Nanobody swaps against a Rhizobiaceae toxin

The target is a toxin from Rhizobiaceae, or possibly one domain of it: MAEIRLSPAARQDFLEIGDYTRDRWSEDQAERYLRQILAMIGEIGVHPFSGSEVPSLRPGYRRRRCGSHLIFYVILEDSMVEVVRIIHERADYLGKLDD

The starting nanobody, numbered sequentially along its chain: QVQLVESGGGLVQAGGSLRLSCAASGLISSIQSMAWFRRAPGKEREFVAAITWGVGITYYADSVKGRFTISRDHAKNTVSLQMNSLRPEDTAVYYCAASSSVTYVFTGEDPRYAYWGQGTRVTVSA

Structure prediction before any mutation:
Amino acid sequence: MAEIRLSPAARQDFLEIGDYTRDRWSEDQAERYLRQILAMIGEIGVHPFSGSEVPSLRPGYRRRRCGSHLIFYVILEDSMVEVVRIIHERADYLGKLDD
Amino acid sequence: QVQLVESGGGLVQAGGSLRLSCAASGLISSIQSMAWFRRAPGKEREFVAAITWGVGITYYADSVKGRFTISRDHAKNTVSLQMNSLRPEDTAVYYCAASSSVTYVFTGEDPRYAYWGQGTRVTVSA
């Protein structure tokens, strides 16, 4: 299983998803959805190469879907996974990935 | 319902290493995240590192990133903090904390942690 860390941007994305879900629905819904995202990130750590490559966006980037969001990540040396962004599937994420 | 006990503190020279450990007992099935905080003399308690319990996703304060490593061991119900390249500024009482929630695990906000250990003292001499 690869070690997994969040980039600063992905951390912020995670917090904003929690805030939005809590405000729109409830604390319980935010907790459940964030647990779902964390579980998918865990699955990425087990199978780092299972995500779809996105060379048209950035070389080396991969993505996997979780609910309404896409989890963008890279595989680093020593079998480490870095989650780069967690972006809504219908957002224009081309600009967000440049950060 | 959850008890946390830290160990591994002590005196070490600058540049040295220590490994802290935090053993959890009680209703440990409710734990979803764990963290380390520290309090230096005369200062407020500050965030050091956090880890999600199930999948081991980590986040670090900028001041310790690259020097400290948080990890967990499900078999022993422990979380550990490997502290390398220690500096006098790392001198503090280190506290283990746990939460039943993941919503705030990466905020670094100590009011979100319901369970706290008593702390273990780390002194880094010049």
């Amino acid at each position: 299983m690869a070690e997994i860390r969040l980039s600063p941007a992905a951390r912020q994305d995670f917090l904003e998803i929690g805030d939005y879900t809590r405000d729109r629905w409830s604390e319980d819904q935010a907790e459940r959805y964030l647990r779902q995202i964390l579980a998918m990130i865990g699955e990425i750590g087990v199978h780092p190469f299972s995500g779809s490559e996105v060379p048209s966006l950035r070389p080396g980037y991969r993505r996997r879907r979780c609910g309404s969001h896409l989890i963008f990540y890279v595989i680093l040396e020593d079998s480490m996974v870095e989650v780069v962004r967690i972006i809504h599937e219908r957002a224009d994420y081309l600009g967000k990935l440049d950060d | 319902q959850v008890q946390l006990v830290e160990s591994g503190g002590g005196l070490v020279q600058a540049g040295g290493s220590l490994r802290l450990s935090c053993a959890a007992s009680g209703l440990i099935s409710s734990i979803q995240s764990m963290a380390w905080f520290r309090r230096a003399p005369g200062k407020e308690r500050e965030f050091v590192a956090a880890i999600t319990w199930g999948v081991g996703i980590t986040y670090y304060a900028d001041s310790v990133k690259g020097r400290f490593t948080i990890s967990r061991d499900h078999a022993k119900n422990t979380v550990s903090l490997q502290m390398n390249s220690l500096r006098p500024e790392d001198t503090a009482v280190y506290y283990c904390a746990a939460s039943s929630s993941v919503t705030y695990v990466f905020t670094g906000e100590d009011p979100r942690y319901a369970y706290w250990g008593q702390g273990t003292r780390v002194t880094v001499s010049a």

Every structure and binding outcome here is a computed prediction, with no affinity measurement behind it.

Round 1 makes the swap Q32N in the binder's CDR1 and is predicted to bind worse than the start. Q32 rests against target R35, and the shorter asparagine keeps that contact while adding a hydrogen bond. Binder V55, however, leaves target G42, which may outweigh the new bond.

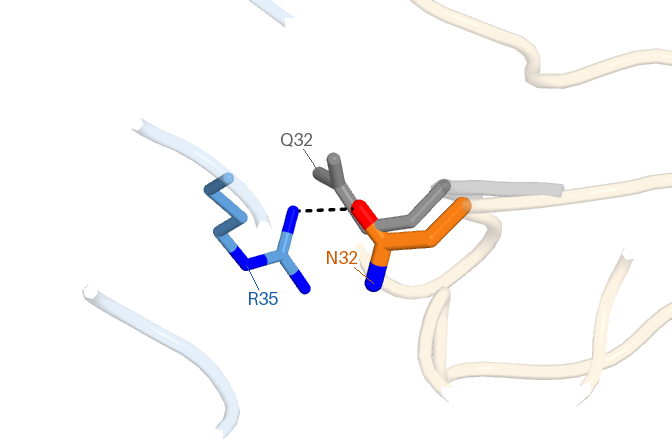
Q32N beside target R35, with the old side chain in gray, the new one in orange and the target residue in blue. Only one of the repeated predictions is pictured each time, with dashes for its possible hydrogen bonds; the text counts only contacts that most of the models share.

Round 2 tries F106Y in CDR3, and predicted binding is worse. F106 lies against target L6, R11 and F14, and its backbone hydrogen-bonds to R11. The variant has no reliable pose, so it is only an inference that the added hydroxyl suits this largely nonpolar site poorly.

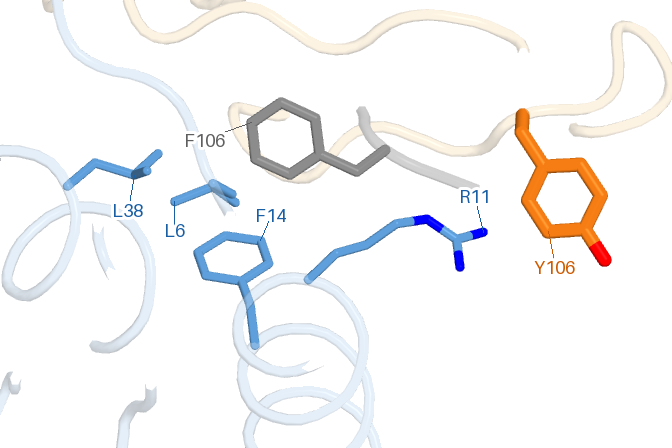
F106Y laid onto the earlier design's pose, with target L6, R11, F14 and L38.

Round 3, F106L, is also predicted to bind worse. Leucine still touches target R11 but loses L6, F14 and the backbone hydrogen bond. Binder S101 and V102 also lose their bonds to target E31. A smaller hydrophobic side chain apparently cannot span the site as the ring does.

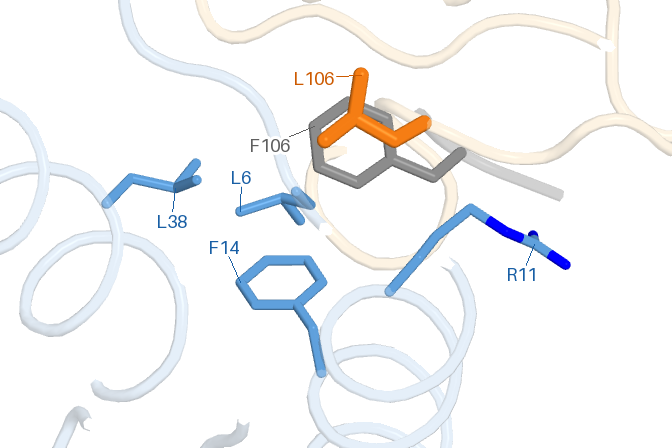
F106L with target L6, R11, F14 and L38.

Round 4 pairs I57R in CDR2 with F106Y and is predicted to bind far worse. I57 normally nestles among target I4, L6, L38 and I41, where a strand meets a helix. The variant cannot be placed with confidence. Since it fares worse than F106Y alone, a charge in that hydrophobic patch probably adds to the harm.

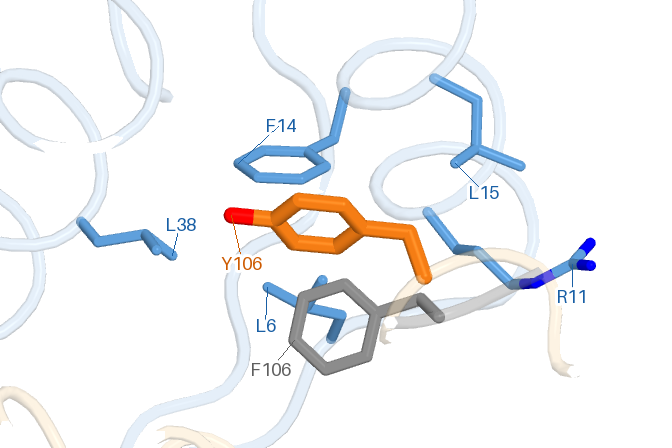
F106Y from the double swap, laid onto the earlier design's pose, with target L6, R11, F14, L15 and L38.

Round 5 makes Y104W in CDR3 and is predicted to bind about the same, so the start remains the running best. Tyrosine both leans on target R22 and hydrogen-bonds to it, whereas tryptophan only leans on it. This suggests that the aromatic surface matters more than the bond.

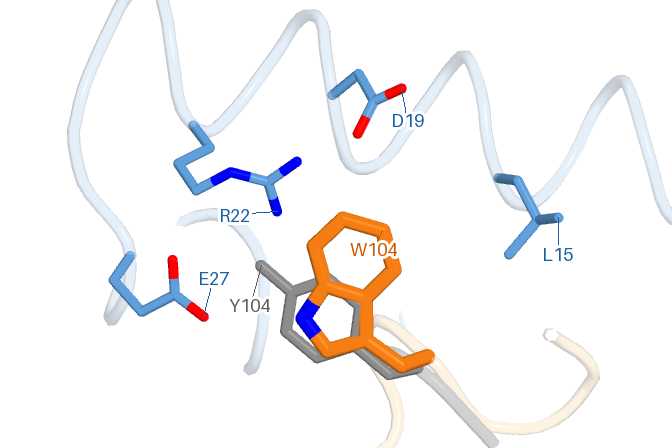
Y104W with target L15, D19, R22 and E27.

With F106I, round 6 is predicted to bind far worse. No dependable pose shows what becomes of the contacts with target L6, R11 and F14. Isoleucine branches close to the backbone and may be an even poorer substitute for a flat ring than leucine.

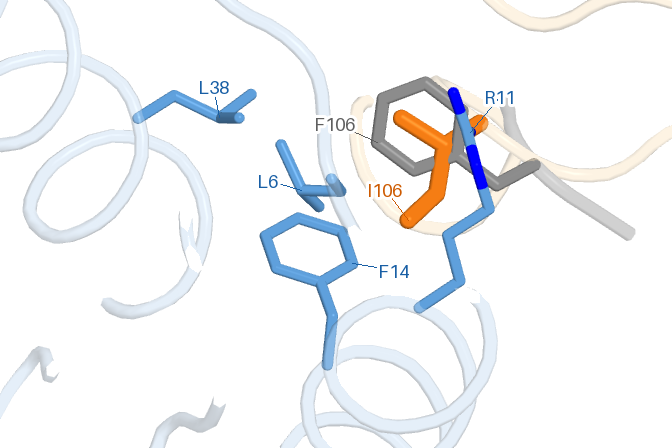
F106I laid onto the earlier design's pose, with target L6, R11, F14 and L38.

Round 7 makes G56L in CDR2, is predicted to bind better and becomes the running best. Glycine and leucine both merely graze target I4. Elsewhere, binder Y104 gains contact with target L15, while binder T52 and I57 leave target L38 and binder F106 loses its bond to target R11. These shifts do not clearly explain the gain.

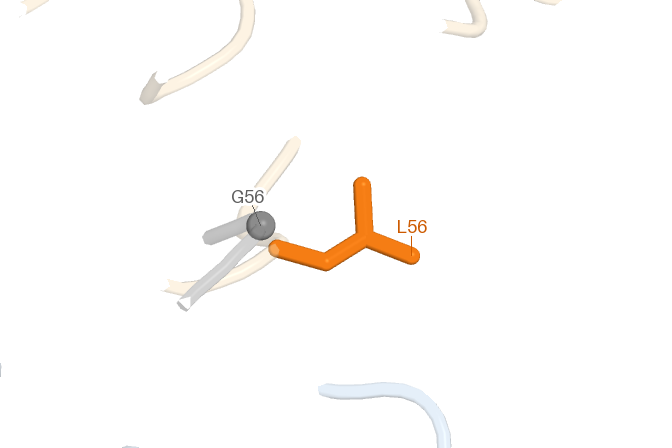
G56L, with no target residue near enough to draw.

Round 8 adds Q32D and is predicted to bind worse than the running best. Aspartate trades glutamine's packing against target R35 for a salt bridge, but binder S101, V102 and T103 all lose hydrogen bonds to target E31. A negative charge near that glutamate may unsettle the CDR3 contacts.

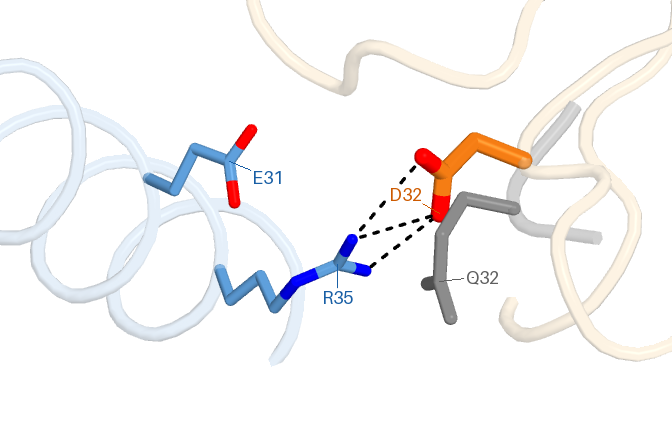
Q32D with target E31 and R35.

In round 9, S101D in CDR3 is predicted to bind worse. Serine hydrogen-bonds to target E31, while aspartate finds no stable contact, and binder V102 and T103 lose bonds to E31 too. Repulsion between the carboxylates is a likely cause.

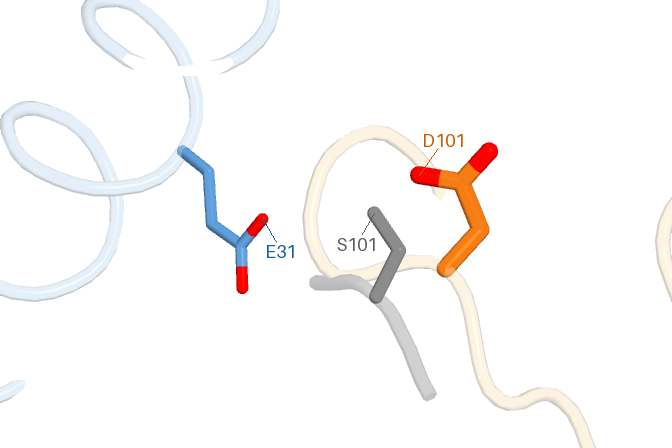
S101D with target E31.

Round 10 tries Y59D in CDR2, and the design is predicted to bind far worse. Tyrosine lies against target R11, and aspartate forms a salt bridge with it instead. The charge pair seemingly cannot replace the broad contact that a ring offers an arginine.

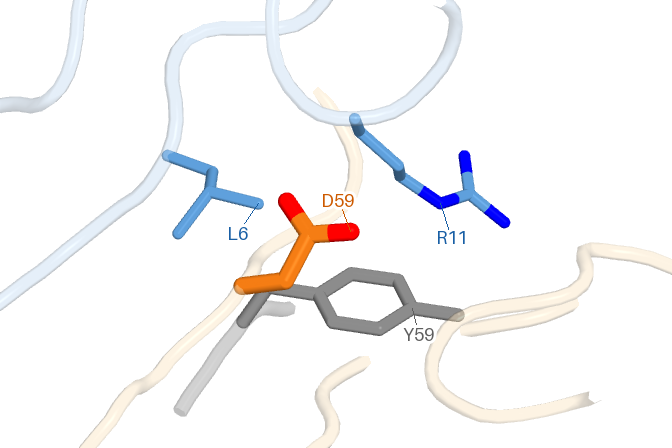
Y59D with target L6 and R11.

Round 11, Y59R, is likewise predicted to bind far worse. Its pose is uncertain, though arginine would presumably bring a like charge up to target R11. With both charges faring badly, loss of the ring is the simplest shared explanation.

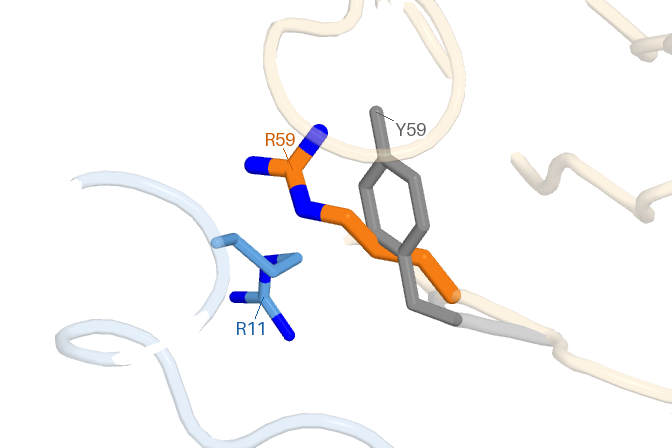
Y59R laid onto the earlier design's pose, with target R11.

Round 12 makes T103R in CDR3 and is predicted to bind far better. Threonine hydrogen-bonds to target E31 and touches L34. Arginine reaches further, forming salt bridges with target D19 and E27, lying against G18 and bonding to its backbone. These gains appear to outweigh the nearby positive charge of target R22 and the loss of binder Y104's bond to it. The running best now carries G56L and T103R.

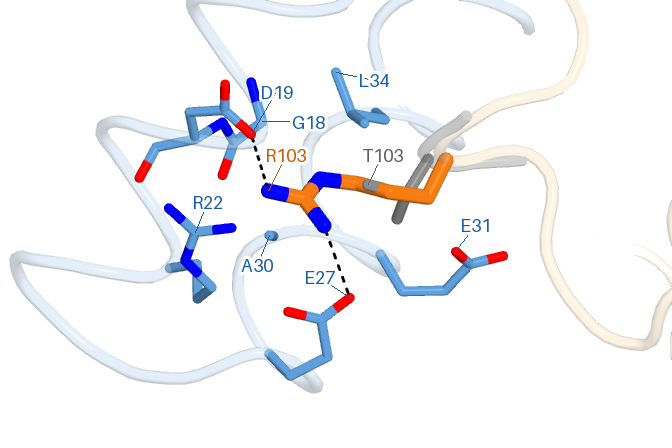
T103R with target G18, D19, R22, E27, A30, E31 and L34.

Round 13 follows with R103Y, which is predicted to bind far worse. Tyrosine hydrogen-bonds to target G18 and D19 and touches A30 and L34, but it cannot form the salt bridges. Because it is otherwise well engaged, the positive charge looks like arginine's main advantage.

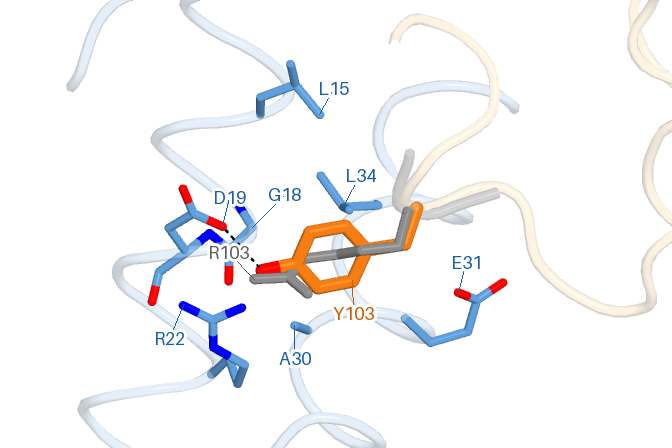
R103Y with target L15, G18, D19, R22, A30, E31 and L34.

Round 14 combines L56G in CDR2 with P111D in CDR3 and is predicted to bind better. Neither position holds a lasting target contact before or after, although binder I57 regains target L38. The contacts leave the result largely unexplained, and neither swap can be credited alone. Both enter the running best, which keeps R103.

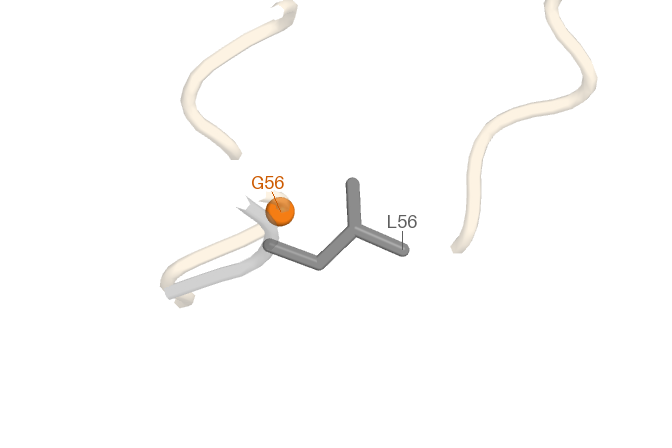
L56G, with no target residue near enough to draw.

Round 15 tries Y104L, and predicted binding is far worse. In the running best, Y104 sits against target L15, which leucine only brushes. Binder I57 also shifts from target L38 to L6. Given that tryptophan is tolerated in round 5, the position seems to need a large aromatic side chain.

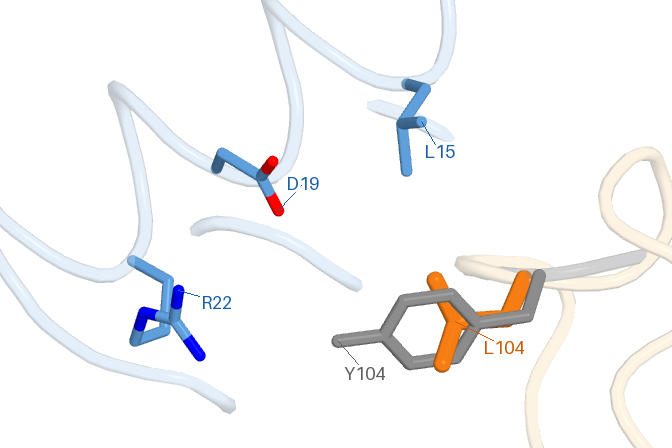
Y104L with target L15, D19 and R22.

Round 16 makes S100Y and V102W together in CDR3 and is predicted to bind far worse. S100 skims target E31 and R35, while tyrosine makes no consistent contact. W102 keeps valine's backbone bond to target E31 and its packing with R35 and L38, but loses L34. Binder Q32, Y104 and F106 also stop packing against target R35, L15 and R11, respectively. The added bulk may displace the loop, though the effects of the swaps cannot be separated.

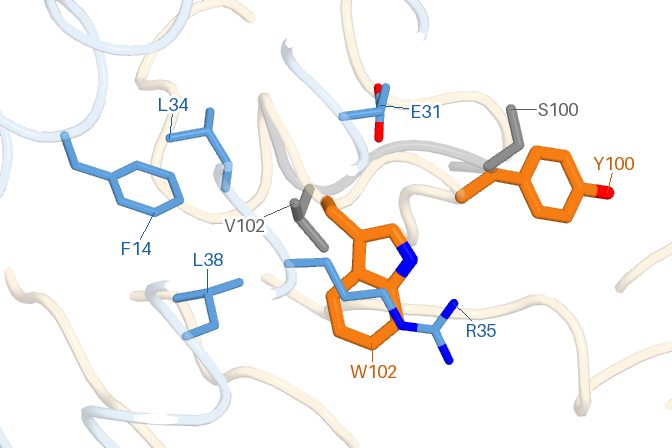
V102W and S100Y with target F14, E31, L34, R35 and L38.

The overall best is the round 14 design, which differs from the start by T103R and P111D, has a confidently modelled interface and is predicted to bind far better than the start: QVQLVESGGGLVQAGGSLRLSCAASGLISSIQSMAWFRRAPGKEREFVAAITWGVGITYYADSVKGRFTISRDHAKNTVSLQMNSLRPEDTAVYYCAASSSVRYVFTGEDDRYAYWGQGTRVTVSA

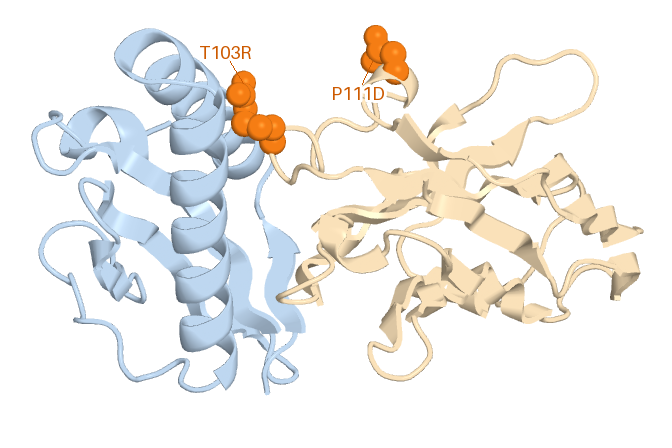
The whole final complex, with the target in pale blue, the binder in pale orange and the side chains that differ from the start as orange spheres.

Against this target, the predictions favor hydrophobic packing bordered by well-matched polar contacts, most of it supplied by CDR3. They favor arginine at binder position 103 to reach target D19 and E27, and phenylalanine at 106 against target L6, R11, F14 and L38. They also favor a large aromatic at 104 near target L15 and R22, and tyrosine at 59 against target R11. Binder S101 and the V102 backbone hold target E31, while glutamine at 32 suits target R35 better than either shorter residue tried. Keeping hydrophobic I57 and compact S100 and V102 in the binder looks sensible, though that evidence comes from paired swaps.

The predictions disfavor acidic side chains at binder positions 32 and 101, either charge at 59, leucine at 104 and even close relatives of phenylalanine at 106. A new hydrogen bond or salt bridge is not enough by itself, since several variants gain one while giving up existing contacts and are predicted to bind worse.